The target was an MmcQ/YjbR family DNA-binding protein. Its binding site combined strands and loops, with aromatic side chains lying alongside lysines and other polar groups.

Target sequence: MTNQRESILRYAAENFGTTPEYLWKSTPDAAVLRHRENDKWYGLLTNIPAEKLGLPSGRTVHILNVKCSPLETGSLLQKAGIFPAYHMNKTHWVTVLLDGTMPEPELFWLLEESYSLSNGNQFS

The starting design was a 73-residue minibinder with two helices: MTKKERLELFKKEWLRITKDLDNIIANLKAMRKHLKPNSPAAIKILKMEREYEDIADDLDQIYAMEMLENEDN

A model of the two together, with the target as the first chain:
């Protein structure tokens, strides 16, 4: 498999200047991607049991939660590797499986959209 | 009350307040559509829309914080 978690972390550092934040002792691999200027989260990387996404049980999977427009959530959920948001508002967030199912350019596009929405100026 | 039961109650209350915020924002948008663009009242309502959107974002973060704190991994 690919190391898409590391690709996301590198992309966020290089393009947004983000240093990931690890806020939980109980889930030490959970990393918050925070917008520097307004402290809003635009990404949450973590590891969860596969069955939490409705996948066959028995392993842990890497995921990325990203913010999306409520108008786009329905179409995004039709894509392979995108799931209803885990531990986030399902109207405004989706969960992306980081197992190689989604090509990296599309992952980066989703991350860019989430970052832009978190900047506070994209509402109509 | 078990941890599972407590978290389900927390989730239920969080879902209710996020729905209420979505409704407030939608209603503010509907009010603004009846105003002249760029009028002082329309500008004030737009500012209120953004303030409520910020509160909703903070609630999403609070929910994630609590749910990850109680993750069983």
């Amino acid at each position: 498999m690919t190391n898409q978690r590391e690709s996301i972390l590198r992309y966020a550092a290089e393009n947004f200047g983000t240093t990931p934040e690890y806020l939980w002792k109980s889930t030490p691999d959970a990393a918050v991607l925070r917008h520097r200027e307004n402290d809003k989260w635009y990404g949450l990387l973590t590891n969860i049991p596969a069955e939490k996404l409705g996948l066959p049980s028995g392993r842990t999977v890497h995921i990325l939660n990203v913010k999306c427009s409520p108008l786009e959530t329905g179409s995004l959920l039709q894509k392979a590797g995108i799931f209803p948001a885990y531990h986030m508002n399902k109207t405004h967030w989706v969960t992306v499986l980081l197992d190689g199912t989604m090509p990296e350019p599309e992952l980066f596009w989703l991350l860019e959209e989430s970052y832009s929405l978190s900047n506070g100026n994209q509402f109509s | 009350m078990t941890k599972k039961e407590r978290l389900e109650l927390f989730k239920k209350e969080w879902l209710r307040i996020t729905k209420d915020l979505d409704n407030i924002i939608a209603n503010l948008k509907a009010m603004r559509k009846h105003l002249k663009p760029n009028s002082p009242a329309a500008i004030k309502i737009l500012k209120m829309e953004r303030e409520y959107e910020d509160i909703a974002d903070d609630l999403d973060q609070i929910y994630a914080m609590e749910m990850l704190e109680n993750e069983d991994n």

At the outset, the binder's second helix made most of the contacts, presenting acidic residues to target K40, K67 and N89 and nonpolar residues to target W24, W41 and H87. All structures and binding outcomes described here came from computation, and none was measured in an experiment. Each step applied mutations to the incumbent, the best design up to that point.

## Step 1

A56->I + D60->I brought a large predicted loss. On the second helix, binder A56 had no stable partner, but D60 had hydrogen-bonded to target N89 and W93. Isoleucine's side chain cannot make those bonds, a plausible cause, although the variant could not be placed reliably on the target.

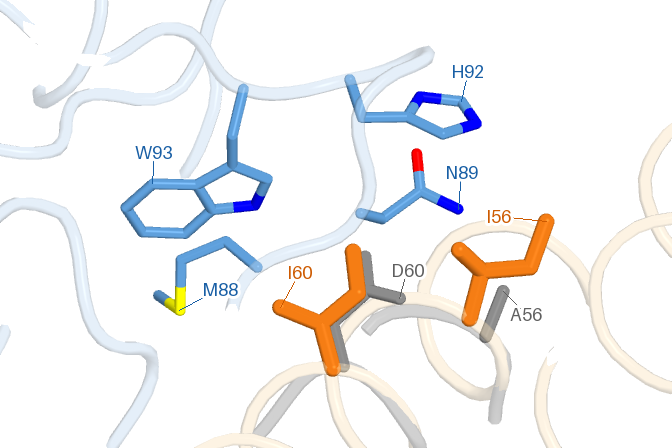
D60->I and A56->I near target M88, N89, H92 and W93, with old side chains gray, new ones orange and target residues blue. Dashes in these pictures mark polar contacts in a single prediction; only those that persist from model to model count as bonds in the text.

## Step 2

With Q61->E + M65->E, predicted affinity rose, and this design became the incumbent. Both positions kept their contacts: binder residue 61 bonded to the backbone of target W41 and lay against that residue, while residue 65 touched both target W24 and W41 and kept its backbone bond to W24. Binder N73 replaced E69 in bonding to target S26. These contacts did not clearly explain the gain, though added negative charge may have suited a site bearing lysines.

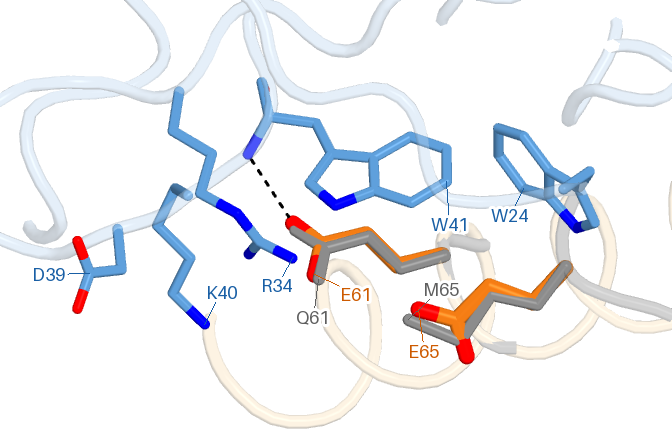
Q61->E and M65->E beside target W24, R34, K40 and W41.

## Step 3

R50->L + D57->G + E61->V made the design far less likely to bind, by the model. Binder residues 50 and 61 lost hydrogen bonds to the backbones of target Q122 and W41, and residue 57 lost its salt bridge to target K67. Glycine also tends to destabilize helices, so several causes were possible.

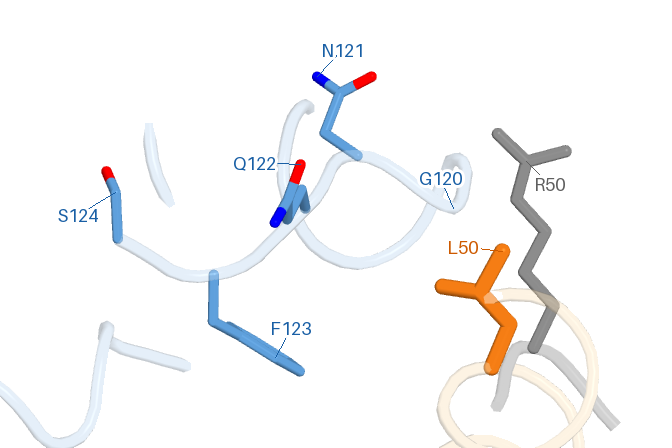
R50->L beside target residues G120 through S124.

## Step 4

T18->S + L68->F produced a predicted gain, and both mutations were carried forward. On the first helix, S18 hydrogen-bonded to target N89, which threonine had only grazed. Near the end of the second, F68 kept leucine's contacts with target W24, L44 and H87 and reached T46 and Y86 as well. The larger ring probably filled this aromatic-lined patch more fully, but either mutation could have supplied the gain.

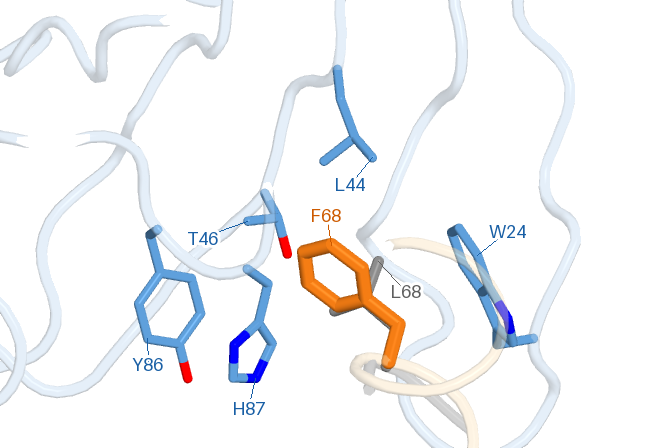
L68->F among target W24, L44, T46, Y86 and H87.

## Step 5

Predicted affinity fell with E53->R + E61->I + E69->K. Binder R53 gained a hydrogen bond to target H92, and the K69 backbone gained one to target S26. However, I61 rested on target W41 without bonding to its backbone, and some packing elsewhere was lost. The missing bond or the shift toward positive charge may have outweighed the additions.

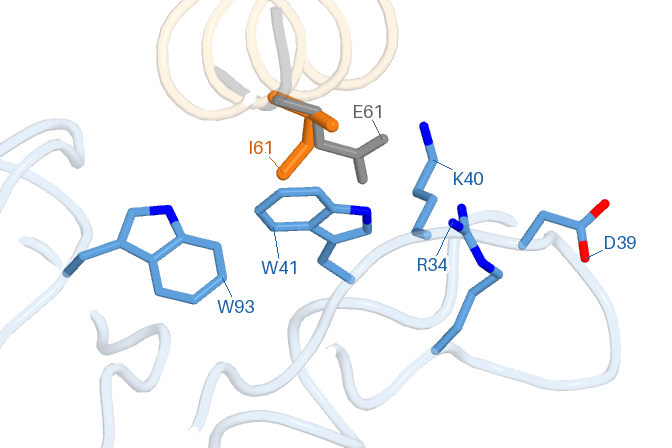
E61->I near target R34, K40, W41 and W93.

## Step 6

D54->S + D60->I lowered predicted affinity sharply. Serine reduced the salt bridge with target K40 to a hydrogen bond. Isoleucine fitted against target N89 and W93, but N89 lost its hydrogen bonds to binder residues 60 and 18. As in step 1, nonpolar bulk seemed a poor substitute for aspartate beside this amide.

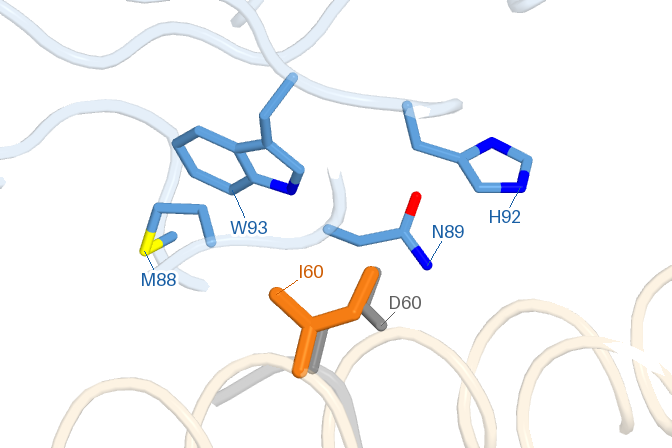
D60->I facing target M88, N89, H92 and W93.

## Step 7

D60->L + E65->M led to a large predicted loss, and no dependable binding arrangement emerged. Methionine at binder position 65 had been accommodated in the starting design, so suspicion fell mainly on the removal of D60 and its bond to target N89.

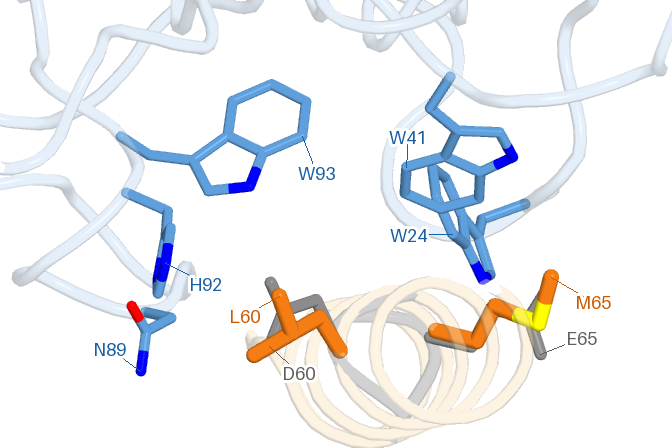
D60->L and E65->M with target W24, W41, N89 and W93.

## Step 8

E53->H + E69->A left predicted affinity essentially unchanged, and the incumbent stayed. Histidine settled against target F123, which glutamate had only brushed, while alanine gave up most of the contact with target W24. Either both changes mattered little or they offset each other.

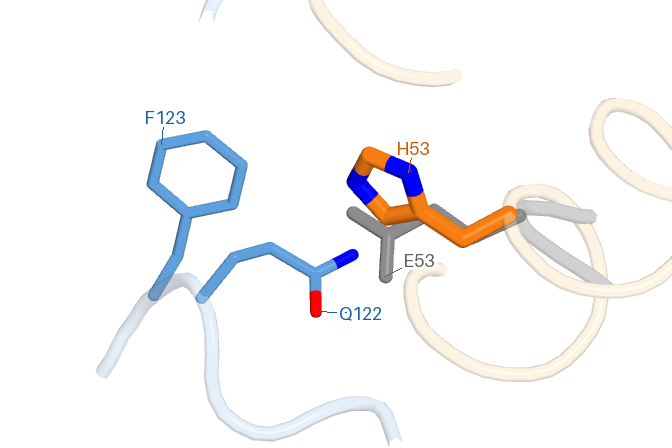
E53->H beside target Q122 and F123.

## Step 9

After R50->T + D54->Y + D60->W, the design was much less likely to bind, by the model. Its placement was too uncertain for new contacts to be assigned. Binder R50 had lacked a steady partner in the incumbent, so the likelier cause was putting bulky rings where aspartates had bonded to target K40 and N89.

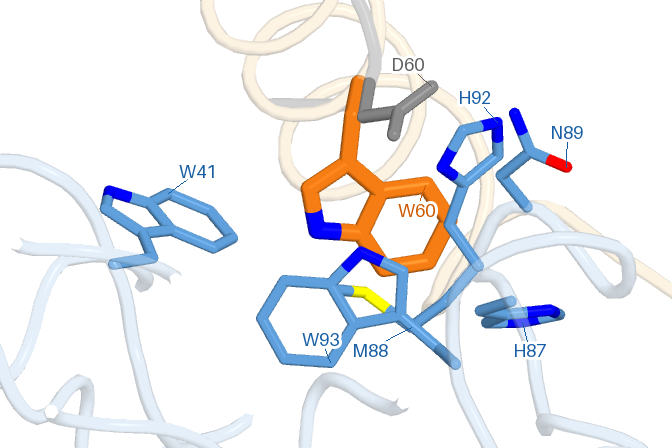
D60->W, laid onto the earlier design's pose, near target M88, N89, H92 and W93.

## Step 10

E53->Q + E61->Q made no appreciable difference to predicted affinity and was not retained. Binder Q53 had no lasting contact, while Q61 preserved both the packing against target W41 and the bond to its backbone. This suggested that hydrogen bonding mattered more than charge at position 61.

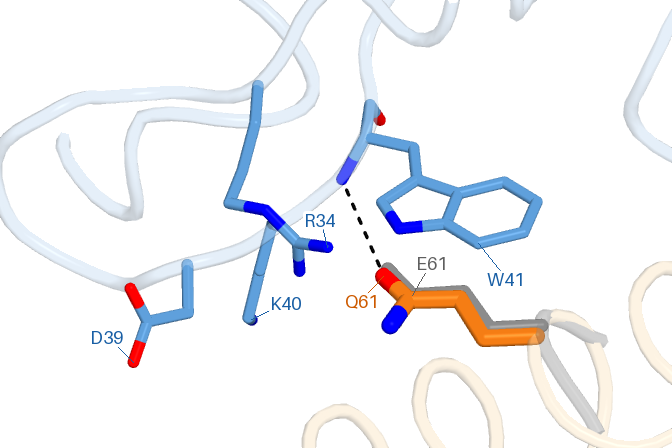
E61->Q near target R34, D39, K40 and W41.

## Step 11

D54->F + E61->R + M67->R caused a steep fall in predicted affinity. Binder F54 touched target K40 but could not form a salt bridge. R61 bonded to the backbone of target D39 instead of W41 and brought its positive charge close to target R34. Binder R67 still lay against target H87, so lost attraction and new repulsion at the other two positions offered the readiest explanation.

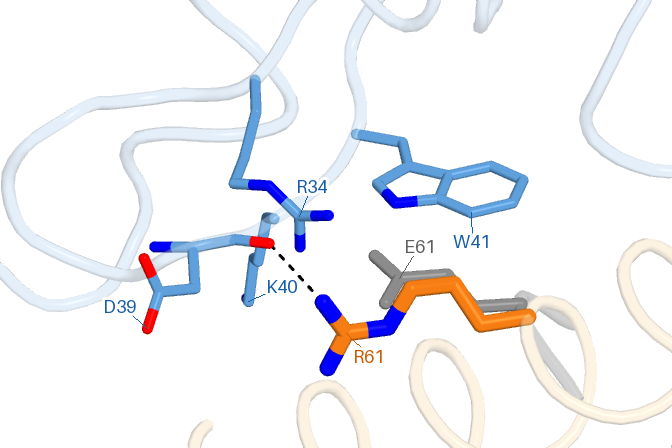
E61->R with target R34, D39, K40 and W41.

## Step 12

For E61->N + E65->R + F68->R, the predicted loss was large. The shorter N61 made no bond to the target W41 backbone, and R65 shifted its packing from target W41 to L23 and W24. R68 hydrogen-bonded to target T27 and T46 but left L44, Y86 and H87. The new polar contacts apparently could not repay these losses.

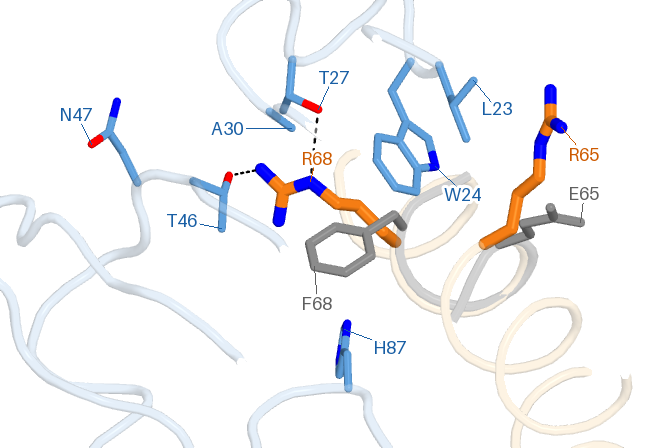
F68->R and E65->R near target L23, W24, T27, T46 and H87.

## Step 13

E53->H + M67->T + F68->Q made binding less likely, by the model. Binder H53 met target F123, as in step 8, and T67 stayed against target H87. Of phenylalanine's partners, however, Q68 kept only target W24, pointing to lost nonpolar packing as the probable cost.

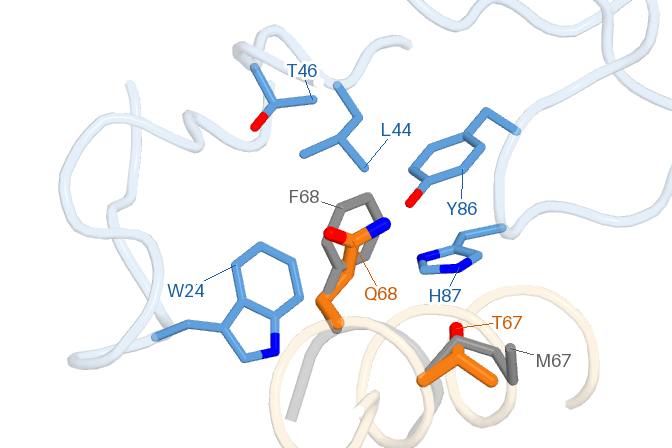
F68->Q and M67->T among target W24, L44, Y86 and H87.

## Step 14

With R50->K + N73->G, predicted affinity held level and the incumbent stood. Neither side chain at binder position 50 engaged the target steadily, and the terminal glycine gave up only glancing contacts with target S26 and T27.

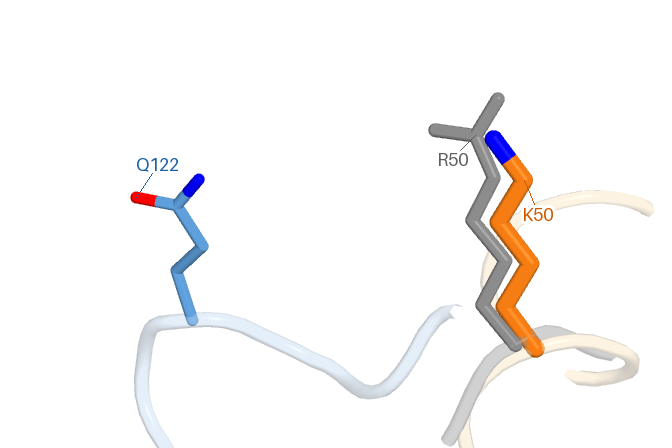
R50->K near target Q122.

## Step 15

E53->A + E65->M + F68->I yielded neither a predicted gain nor a loss and was set aside. Binder A53 shed only faint contacts, and M65 reproduced those of glutamate. I68 kept target W24 and L44 and added T27, though it missed T46, Y86 and H87. Beside the arginine and glutamine variants, this suggested that position 68 needed nonpolar character more than a ring.

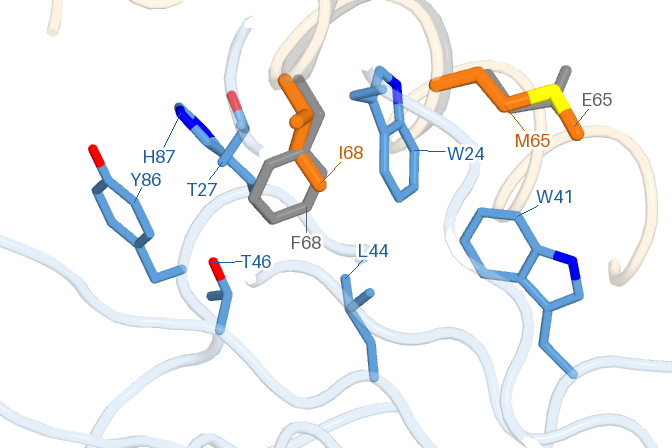
F68->I and E65->M with target W24, T27, W41 and L44.

## Step 16

E49->M + E53->S + M67->L raised predicted affinity, giving a new incumbent. Binder M49 and S53 both lay against target F123, where the glutamates had made little or no contact, and L67 kept methionine's contact with target H87. The first helix also joined in, with binder D22, I25 and R32 meeting target H92, F123 and S124, respectively. Uncharged side chains may have made a better seat for the F123 ring, although no mutation was tested alone.

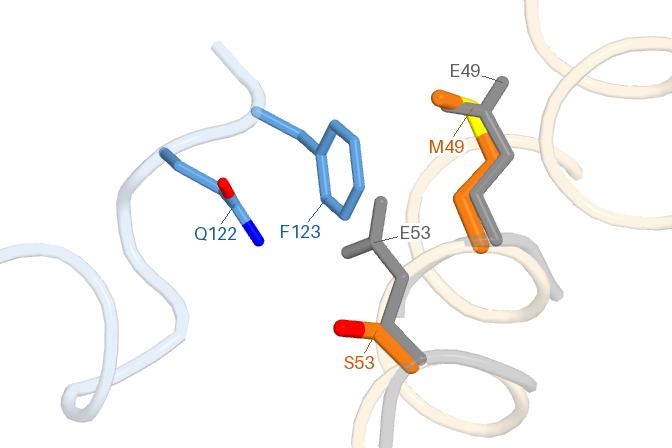
E53->S and E49->M beside target Q122 and F123.

## Step 17

L15->D + R50->K + E71->D was about as likely to bind as the incumbent, by the model, and was not kept. Binder position 15 remained outside the interface. K50 traded a bond to the target F123 backbone for packing, while D71 traded packing on target H87 for hydrogen bonds to Y86 and H87. Binder N73 lost contacts, so the exchanges may have balanced.

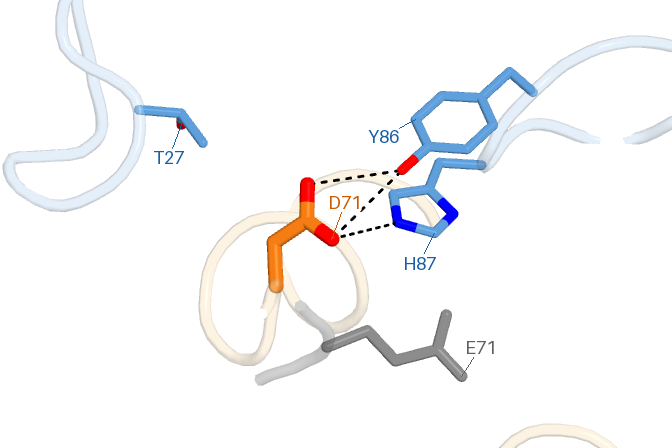
E71->D near target T27, Y86 and H87.

## Step 18

D22->L + R32->N + A64->S sent predicted affinity far down. The first helix lost its hydrogen bonds to target H92 and S124. Binder S64 kept alanine's packing against target W41 and M88 and added a bond to the H87 backbone. The lost bonds could have been responsible, as could the cost of burying a hydroxyl between nonpolar side chains.

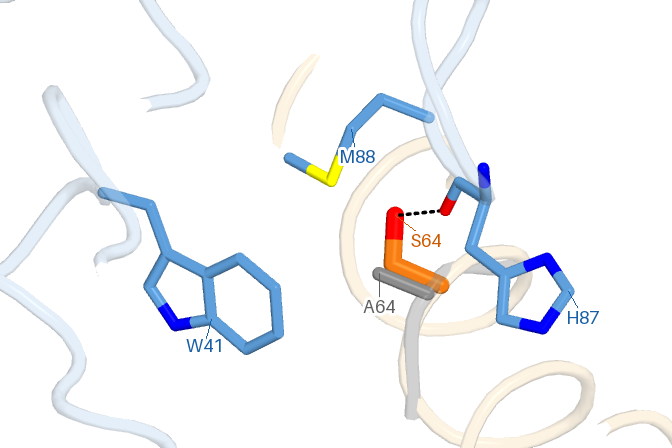
A64->S among target W41, H87 and M88.

## Step 19

R50->K + E65->L + L67->M left predicted affinity about where it was, and the incumbent remained. Binder K50 again touched target F123 without arginine's hydrogen bond, L65 added target W24 to its contact with W41, and M67 stayed on target H87. All three positions appeared to tolerate these alternatives.

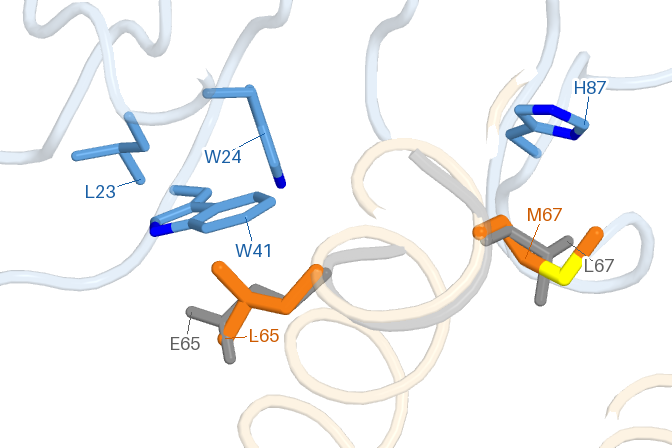
E65->L and L67->M near target L23, W24, W41 and H87.

## The resulting design

The best design was that of step 16, which carried T18->S + E49->M + E53->S + Q61->E + M65->E + M67->L + L68->F. Its predicted affinity was far above that of the start, and its interface was modelled with confidence.

Final sequence: MTKKERLELFKKEWLRISKDLDNIIANLKAMRKHLKPNSPAAIKILKMMREYSDIADDLDEIYAEELFENEDN

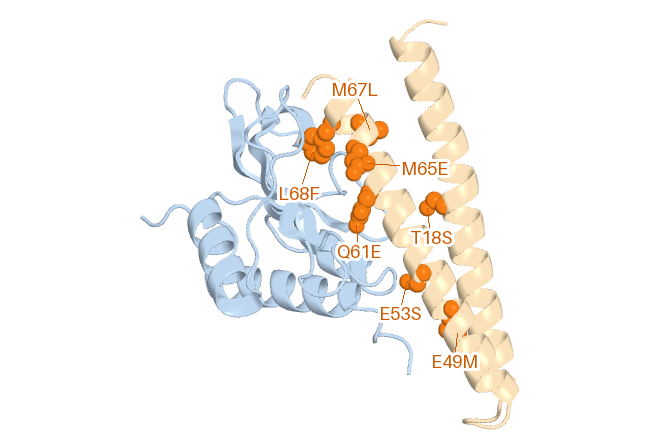
The final complex, with the target pale blue, the binder pale orange and side chains that differ from the start as orange spheres.

## What the target favored

The predictions favored an acidic, hydrogen-bonding core on the binder's second helix: D54 and D58 paired with target K40, D57 with target K67, and D60 with target N89. Binder position 61 did best with glutamate or glutamine, both able to bond to the target W41 backbone.

Farther along, they favored nonpolar packing, with the small binder A64 against target W41 and M88, methionine or leucine at position 67 against target H87, and phenylalanine or isoleucine at 68 against target W24 and L44. Position 65 accepted glutamate, methionine or leucine. The best design also surrounded target F123 with binder I25, L46, M49 and S53, while binder S18, D22 and R32 bonded to target N89, H92 and S124.

Because mutations always came in groups, individual preferences remained inferences. The most consistent warning was against hydrophobic replacements for binder D60, each of which accompanied a large predicted loss. The predictions also disfavored designs that removed the salt bridges at 54 or 57, broke the bond from 61 to target W41, put arginine or glutamine at 68, or combined serine at 64 with the loss of the first helix's bonds to target H92 and S124.